Mutations in a nanobody designed against high-potential iron-sulfur protein

The surface that this nanobody covers on its target, high-potential iron-sulfur protein, is largely nonpolar and is formed by a short helix, a piece of strand and several loops. All structures and binding effects described here are predicted by computation, not measured.

Target sequence: MKSSRRTFLITSIGVASTFALSRQAFADAPKVSESDPTAQALGYKEDAAKVDKAKFAKYAAGQDCGNCSFYQGKPTDAFAGCPMFAGKQVASKGWCSAYNKKA

Starting nanobody sequence: EVQLVESGGGVVQPGRSLRLSCAASGFTYDDYTDHWVRQAPGKGLEWIGNIYSSGTTYYNPSLKSLVTISRDDSTNTLYLQMNSLRAEDTAIYYCARIDLYEGYGYENALSWGKGTLVTVSS

This is the structural model for those sequences.
């Protein structure tokens, strides 16, 4: 297992970030890097407009993390935690191939 | 490509426990994460939790006291133990695998099972 995906409370500036903590807006929660292995595997982009549509045919206009079932924030939050990325923050205007429209 | 098949669903009475299985077959890499997700009638997907190939688990905090995720590597089978079931746990339960191999042209790193229906009803 690659250790860079583990988040321990003791590695945060006084507050460890997991999606289980409602403090996802804190500066302690790292943002998903587009170079992260999970981000590459799922085609994650911070800007949904930059999604490789040839590689990810599932993508459709209007889809983004802000309207995804897995997004742990309000659509108006610029970033929030996502369980697909071990609670790291995804951009509300981002997208990945695990996208599922919120009911 | 990995194939995922869920089983163990059915009709159960409220208050009972149920263990779902997800059998993985076909080719997979050593580095992955397996997820359980459910969809209640008329609702969106709700994430239950995951387990990495290392054995590390994470859970939806609203469900953590009610569920346990485990994996048996000798049978390549993922499990979801659910306790004290209630009507709101009625849903189609899916397993999914995200292959964390470093992207040598792999277009479909995310694989889903077809789901197994759990109905909690008197």
């Amino acid at each position: 297992m690659k250790s860079s995906r583990r988040t321990f409370l003791i590695t945060s500036i006084g507050v460890a970030s997991t999606f289980a903590l409602s403090r996802q807006a804190f500066a302690d929660a790292p943002k998903v890097s587009e170079s992260d292995p999970t981000a590459q595997a799922l085609g994650y982009k911070e800007d949904a407009a930059k999604v490789d549509k040839a590689k990810f045919a599932k993508y459709a206009a209007g889809q983004d993390c802000g309207n995804c079932s897995f997004y742990q924030g309000k659509p108006t939050d610029a970033f929030a935690g996502c369980p697909m990325f071990a609670g790291k923050q995804v951009a509300s205007k981002g997208w990945c191939s695990a996208y599922n429209k919120k009911a | 490509e990995v194939q995922l098949v869920e089983s163990g669903g059915g009709v159960v009475q409220p208050g009972r426990s149920l263990r779902l299985s997800c059998a993985a077959s076909g080719f997979t890499y050593d580095d992955y994460t397996d997820h359980w997700v459910r969809q209640a009638p008329g609702k969106g997907l709700e994430w239950i939790g995951n387990i990495y190939s290392s054995g590390t688990t994470y859970y939806n905090p609203s469900l953590k006291s009610l569920v346990t995720i485990s994996r048996d590597d000798s049978t390549n089978t993922l499990y979801l133990q659910m306790n004290s079931l209630r009507a709101e746990d009625t849903a189609i339960y899916y397993c999914a695998r995200i292959d964390l191999y470093e992207g040598y042209g792999y277009e479909n790193a995310l694989s889903w099972g077809k789901g197994t229906l759990v109905t909690v009803s008197s």

Residues are numbered sequentially along each chain, not by an antibody scheme, and belong to the nanobody unless marked as the target's. In the starting model, framework residues V37, L45 and W47 gather around target F70, with L45 also reaching target N100 and W47 reaching target P83 and M84. H35 of CDR1 also rests on target M84. In CDR3, I98 meets target L42, L100 meets target T38, E107 lies against target K55, A109 sits on target A41, and L110 touches target L42 and A98. Each mutant is made from and compared with the template, meaning the best design so far.

The mutant Y32Q+I98Q scores far below the starting template. Y32 in CDR1 has no consistent partner, whereas I98 lies against target L42, and the mutant cannot be placed reliably on the target. A polar amide is probably a poor neighbour for that leucine, although the effects of the two mutations cannot be separated.

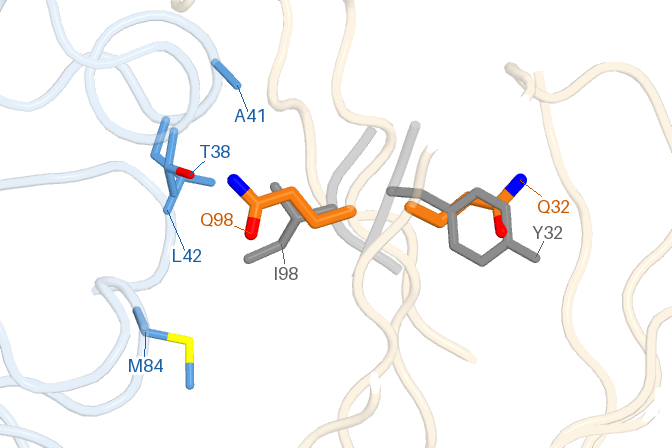
Y32Q+I98Q overlaid on the template pose near target T38, A41, L42 and M84, with old side chains in gray, new ones in orange and target residues in blue. Here and below, any dashes link polar atoms that lie close in one sampled model; the text counts only contacts that most of the models share.

With L100E, predicted binding is much weaker. The leucine rests on target T38 in the helix, and with glutamate no dependable binding orientation emerges. A carboxylate is costly to remove from water, which may make it unsuitable for a spot that a hydrocarbon side chain covers well.

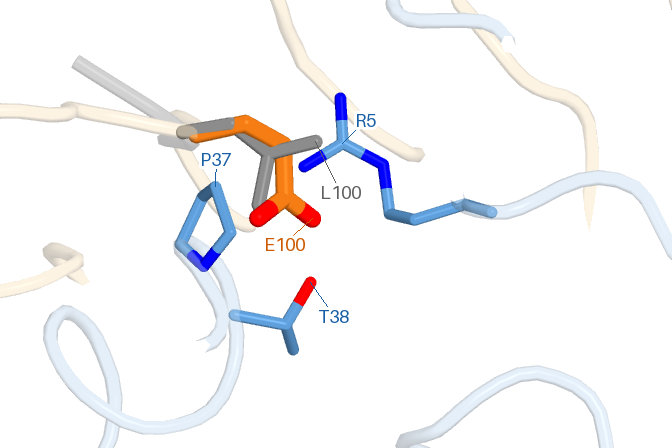
L100E overlaid on the template pose, with target R5, P37 and T38.

Y59A+L100Y also underperforms in silico by a wide margin. Y59 in CDR2 makes no persistent contact, while the second mutation puts a bulky ring where leucine meets target T38. The complex becomes uncertain, and this pair alone does not show which change is responsible.

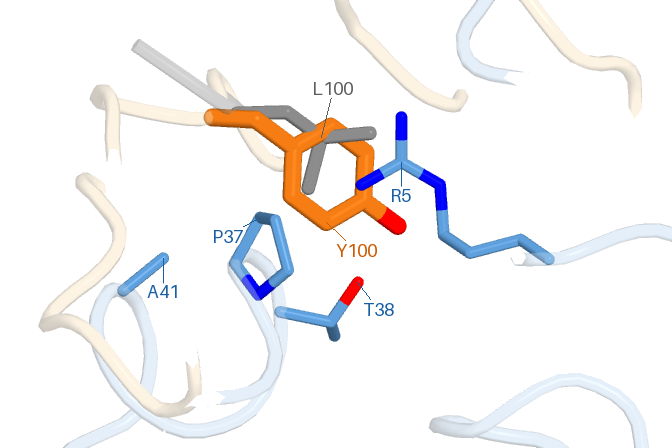
The L100Y mutation of Y59A+L100Y overlaid on the template pose, with target R5, P37, T38 and A41.

A109V scores below the template. The alanine sits directly against target A41, and the valine mutant has no well-defined position on the target. There may be too little room beside the helix for a branched side chain.

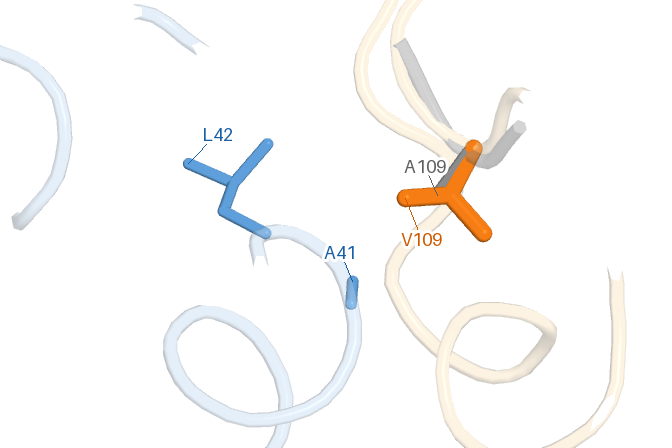
A109V overlaid on the template pose, with target A41 and L42.

L100Y on its own is inferior by the score. Replacing the leucine on target T38 again leaves the docking uncertain, suggesting that a large, flat ring fits less well than a compact aliphatic group. The loss is smaller than for Y59A+L100Y, so Y59A appears to add a cost that direct contacts do not explain.

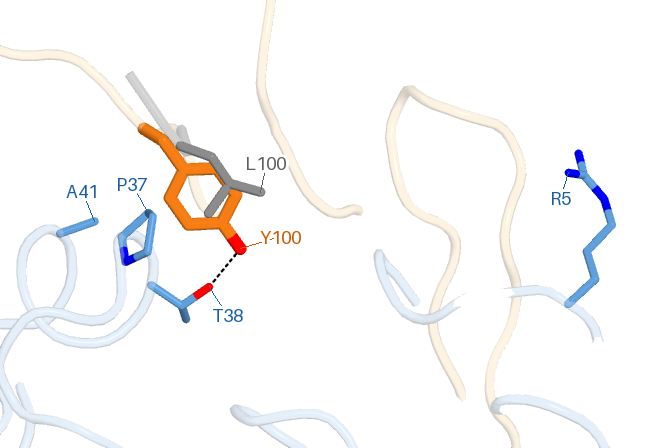
L100Y with target R5, P37, T38 and A41.

For S53D+T56P, predicted binding is weaker. Neither CDR2 residue has a steady partner on the target, yet the mutant yields no trustworthy model of the complex. Proline may alter the loop backbone, or the added charge may be unfavorable, but the contacts offer no explanation.

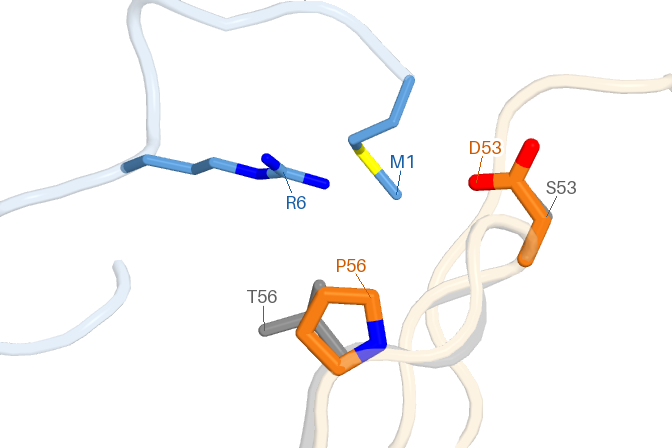
S53D+T56P overlaid on the template pose, with target M1 and R6.

Y29S+Y52E outperforms the template in silico, and both mutations are carried forward. Position 29 in CDR1 has no stable contact before or after. Y52 in CDR2 only grazes target A86, and E52 finds no regular partner. The nanobody shifts on the target, and L110 loses its contact with target L42. These changes do not account for the gain, which cannot be assigned to either mutation alone.

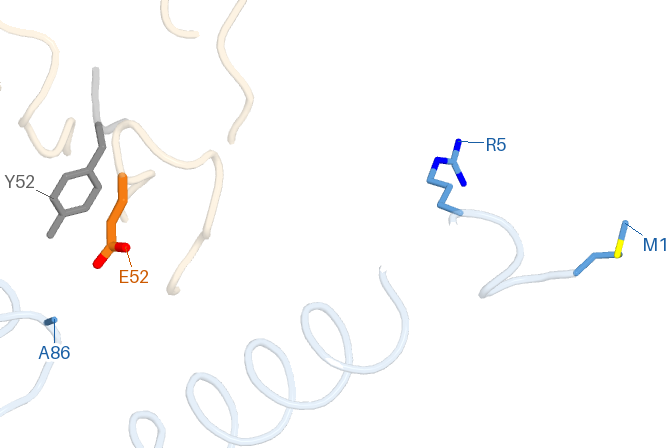
The Y52E mutation of Y29S+Y52E, with target M1, R5 and A86.

E102G scores above this new template and is retained. Neither glutamate nor glycine at this CDR3 position engages the target consistently. Any benefit is therefore likely to be indirect, perhaps from removing a charge or from letting the loop adopt backbone angles that are easier for glycine.

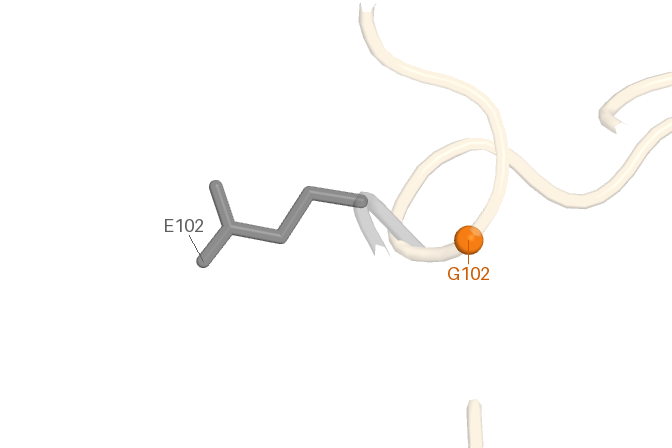
E102G, with no target residue near enough to be drawn.

I98V makes predicted binding much weaker. In the current template, I98 spans target L42 and M84, linking the helix to a loop. Valine, one carbon smaller, keeps only the contact with target L42, and the nanobody moves. Being nonpolar is apparently not enough here, and the reach of the side chain may matter as well.

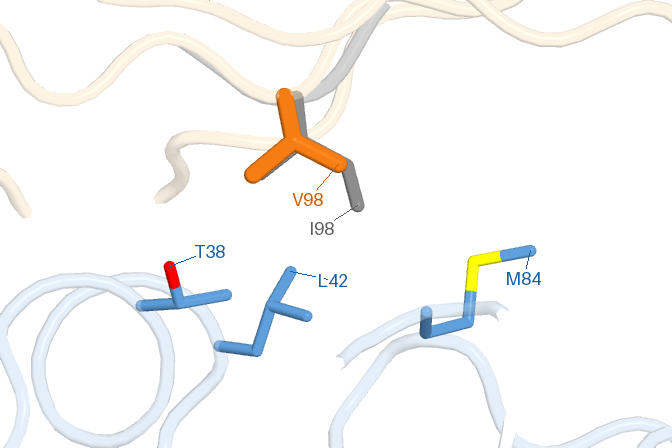
I98V with target T38, L42 and M84.

A109G is superior by the score and joins the template. Where alanine simply leans on target A41, glycine forms a hydrogen bond with it, backbone to backbone. The nanobody adjusts its position, and L110 regains its contact with target L42. Removing the methyl group plausibly lets CDR3 approach the helix more closely, a reading that also fits the poorer result with valine.

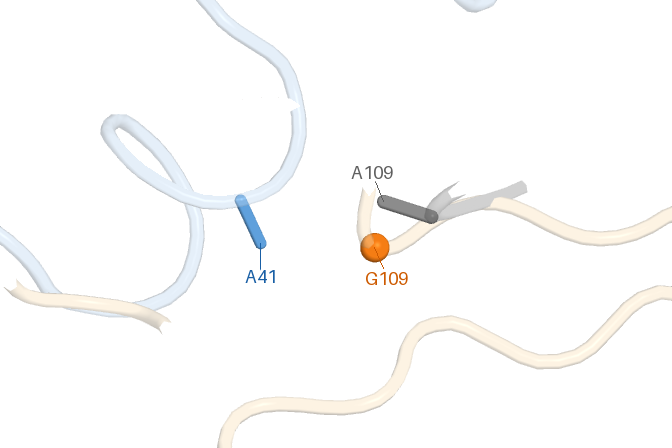
A109G with target A41.

E107P scores far below the template. By this stage E107 only brushes target K55. Proline has no lasting contact, and the nanobody adopts a different binding orientation. Losing such a marginal contact seems too little to explain the drop, so the more likely cause is that proline's constrained backbone reshapes CDR3.

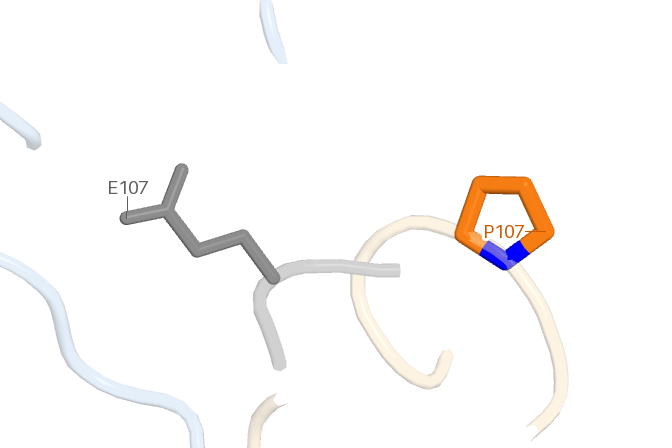
E107P with the template nanobody overlaid on the mutant pose, and no target residue near enough to be drawn.

The mutant I98M underperforms heavily in silico. Isoleucine lies against target L42 in the template, while methionine leaves the placement of the nanobody unresolved. Methionine is also hydrophobic, but it is longer, unbranched and more flexible. Together with the valine result, this suggests that the site depends on the particular shape of isoleucine.

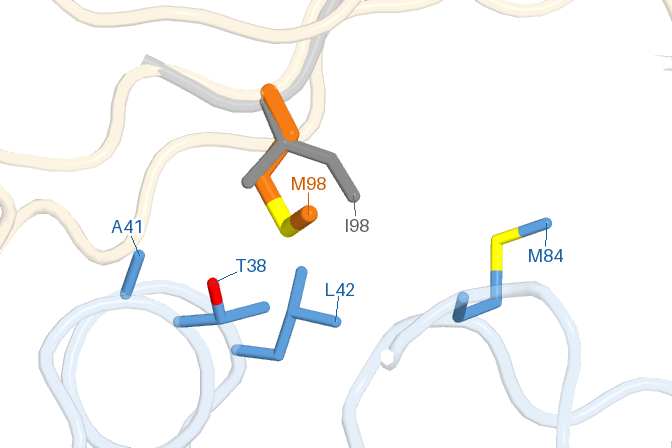
I98M overlaid on the template pose, with target T38, A41, L42 and M84.

With D99S+L100H, predicted binding is weaker. Position 99 makes only glancing contact with target A41, whether it is aspartate or serine. L100 now covers target P37 and T38, and histidine stays against the threonine and hydrogen bonds to it but loses the proline. Elsewhere, I98 gains a contact with target M84. The new interactions may not repay the lost nonpolar cover of target P37, although D99S could also contribute. An added hydrogen bond does not guarantee a better design.

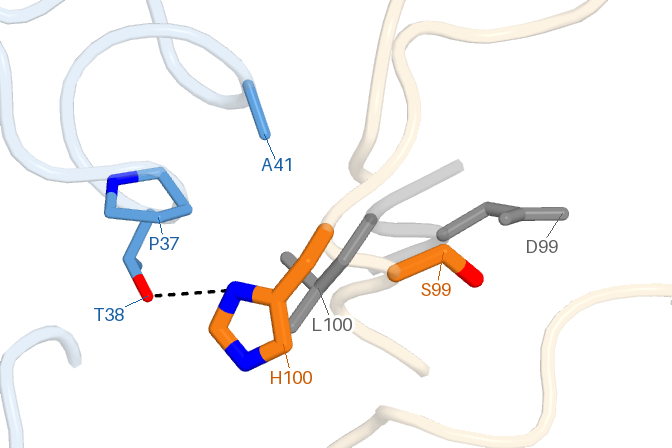
D99S+L100H with target P37, T38 and A41.

N50D+G109Y is far inferior by the score. In the template, N50 in CDR2 lightly touches target P83 and G109 makes its backbone hydrogen bond to target A41, whereas the mutant has no reliable docking geometry. Tyrosine could crowd the helix, and aspartate could bring a charge too near a nonpolar loop. Either or both may be responsible.

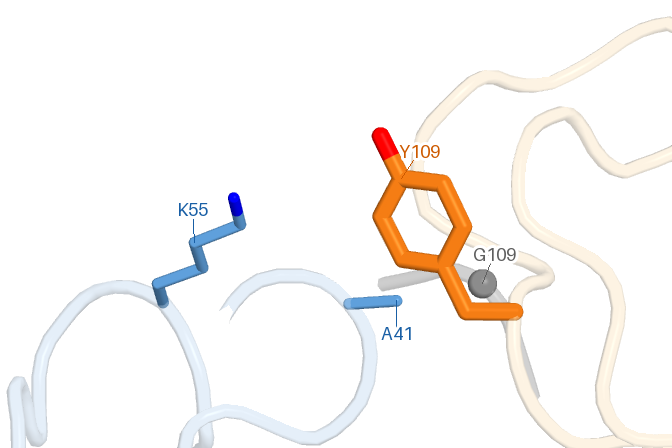
The G109Y mutation of N50D+G109Y, with target A41 and K55.

N108D gives stronger predicted binding and becomes part of the template. The asparagine only skims target A41, but the aspartate lies against target F56, forms a salt bridge with target K58 and hydrogen bonds to target S97. The two side chains are almost the same size, so the gain probably comes from the carboxylate, which finds both a positive charge and a hydrogen-bond partner in these target loops.

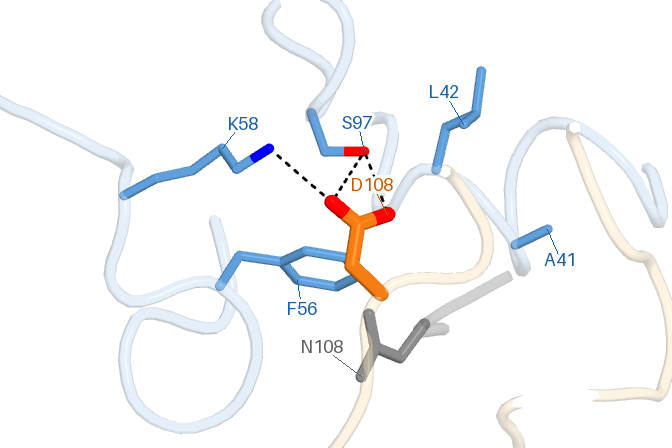
N108D with target A41, L42, F56, K58 and S97.

G109Y alone scores far below the updated template. Tyrosine rests on target A41, but the backbone hydrogen bond disappears and the nanobody is displaced. The effect spreads across the interface, as W47 loses target M84, I98 loses target T38 and D108 loses target F56. The ring seems to act as a wedge, consistent with glycine being favored over alanine, and alanine over valine.

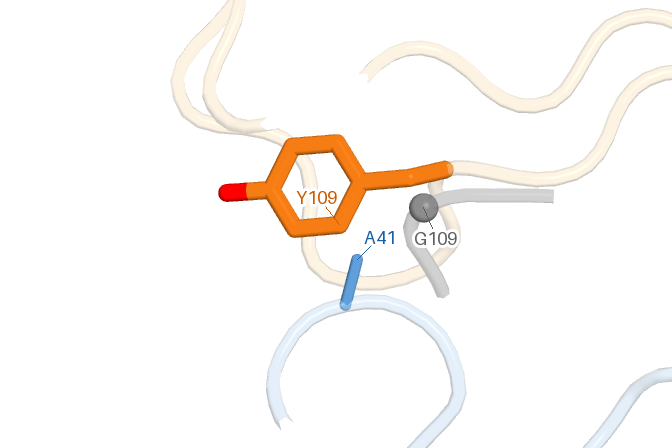
G109Y with target A41.

For D108L+L110I, predicted binding is much weaker. Leucine at 108 retains none of the aspartate's interactions with target F56, K58 and S97, while isoleucine at 110 still touches target L42 and A98. The contacts point to the missing carboxylate as the likelier cause, but L110I is not tested alone and cannot be assumed harmless.

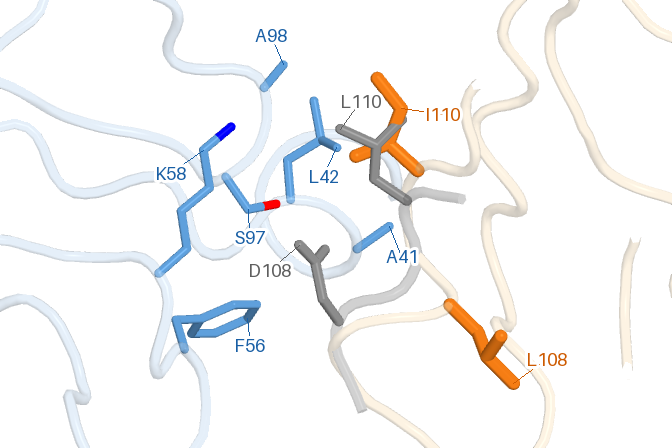
D108L+L110I with target A41, L42, F56, K58, S97 and A98.

N50I underperforms the template in silico by a large margin. Both asparagine and isoleucine make only faint contact with target P83, although the nanobody shifts. The local contacts do not explain the loss. One possibility is that the branched side chain disturbs neighbouring nanobody residues that face the target.

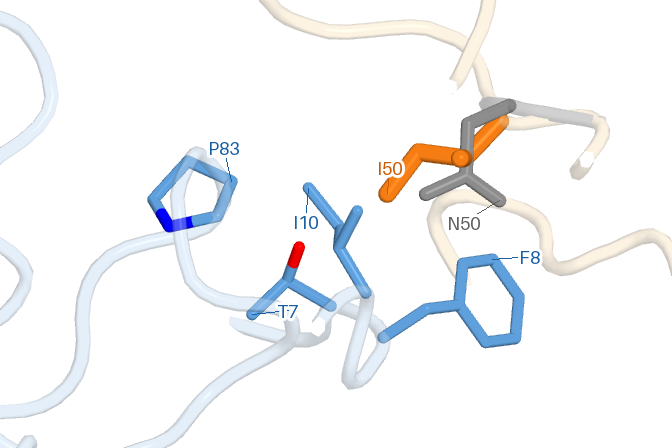
N50I with the template nanobody overlaid on the mutant pose, and target T7, F8, I10 and P83.

The best design overall is Y29S+Y52E+E102G+N108D+A109G. It scores far above the starting nanobody, and its interface is predicted with confidence.

Final nanobody sequence: EVQLVESGGGVVQPGRSLRLSCAASGFTSDDYTDHWVRQAPGKGLEWIGNIESSGTTYYNPSLKSLVTISRDDSTNTLYLQMNSLRAEDTAIYYCARIDLYGGYGYEDGLSWGKGTLVTVSS

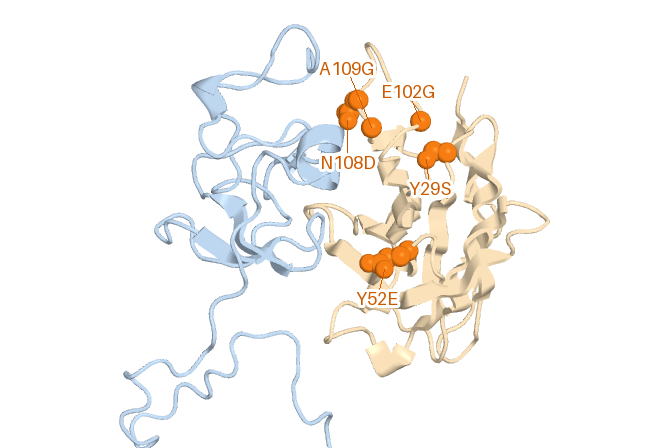
The final complex, with the target in pale blue, the nanobody in pale orange and the side chains that differ from the start as orange spheres.

Against this target, the predictions favor a binder that covers two largely nonpolar patches. On the first, V37, L45 and W47 surround target F70, with W47 and H35 extending to target M84. These positions are never mutated, so their role is inferred from the models alone. On the second, CDR3 follows the target helix, with I98 on target T38 and L42, L100 on target P37 and T38, and L110 on target L42 and the nearby loop residue A98. Aliphatic side chains of closely matched shape do best here: isoleucine is preferred to valine or methionine at 98, and leucine to glutamate or tyrosine at 100.

Beside this packing, the predictions favor glycine at 109, whose backbone hydrogen bonds to target A41, and aspartate at 108, which engages target F56, K58 and S97. They also favor G102 and the pair S29 and E52, for reasons that direct contacts do not reveal. They argue against bulk at 109, a negative charge at 100, proline at 107, isoleucine at 50 and removal of the carboxylate at 108.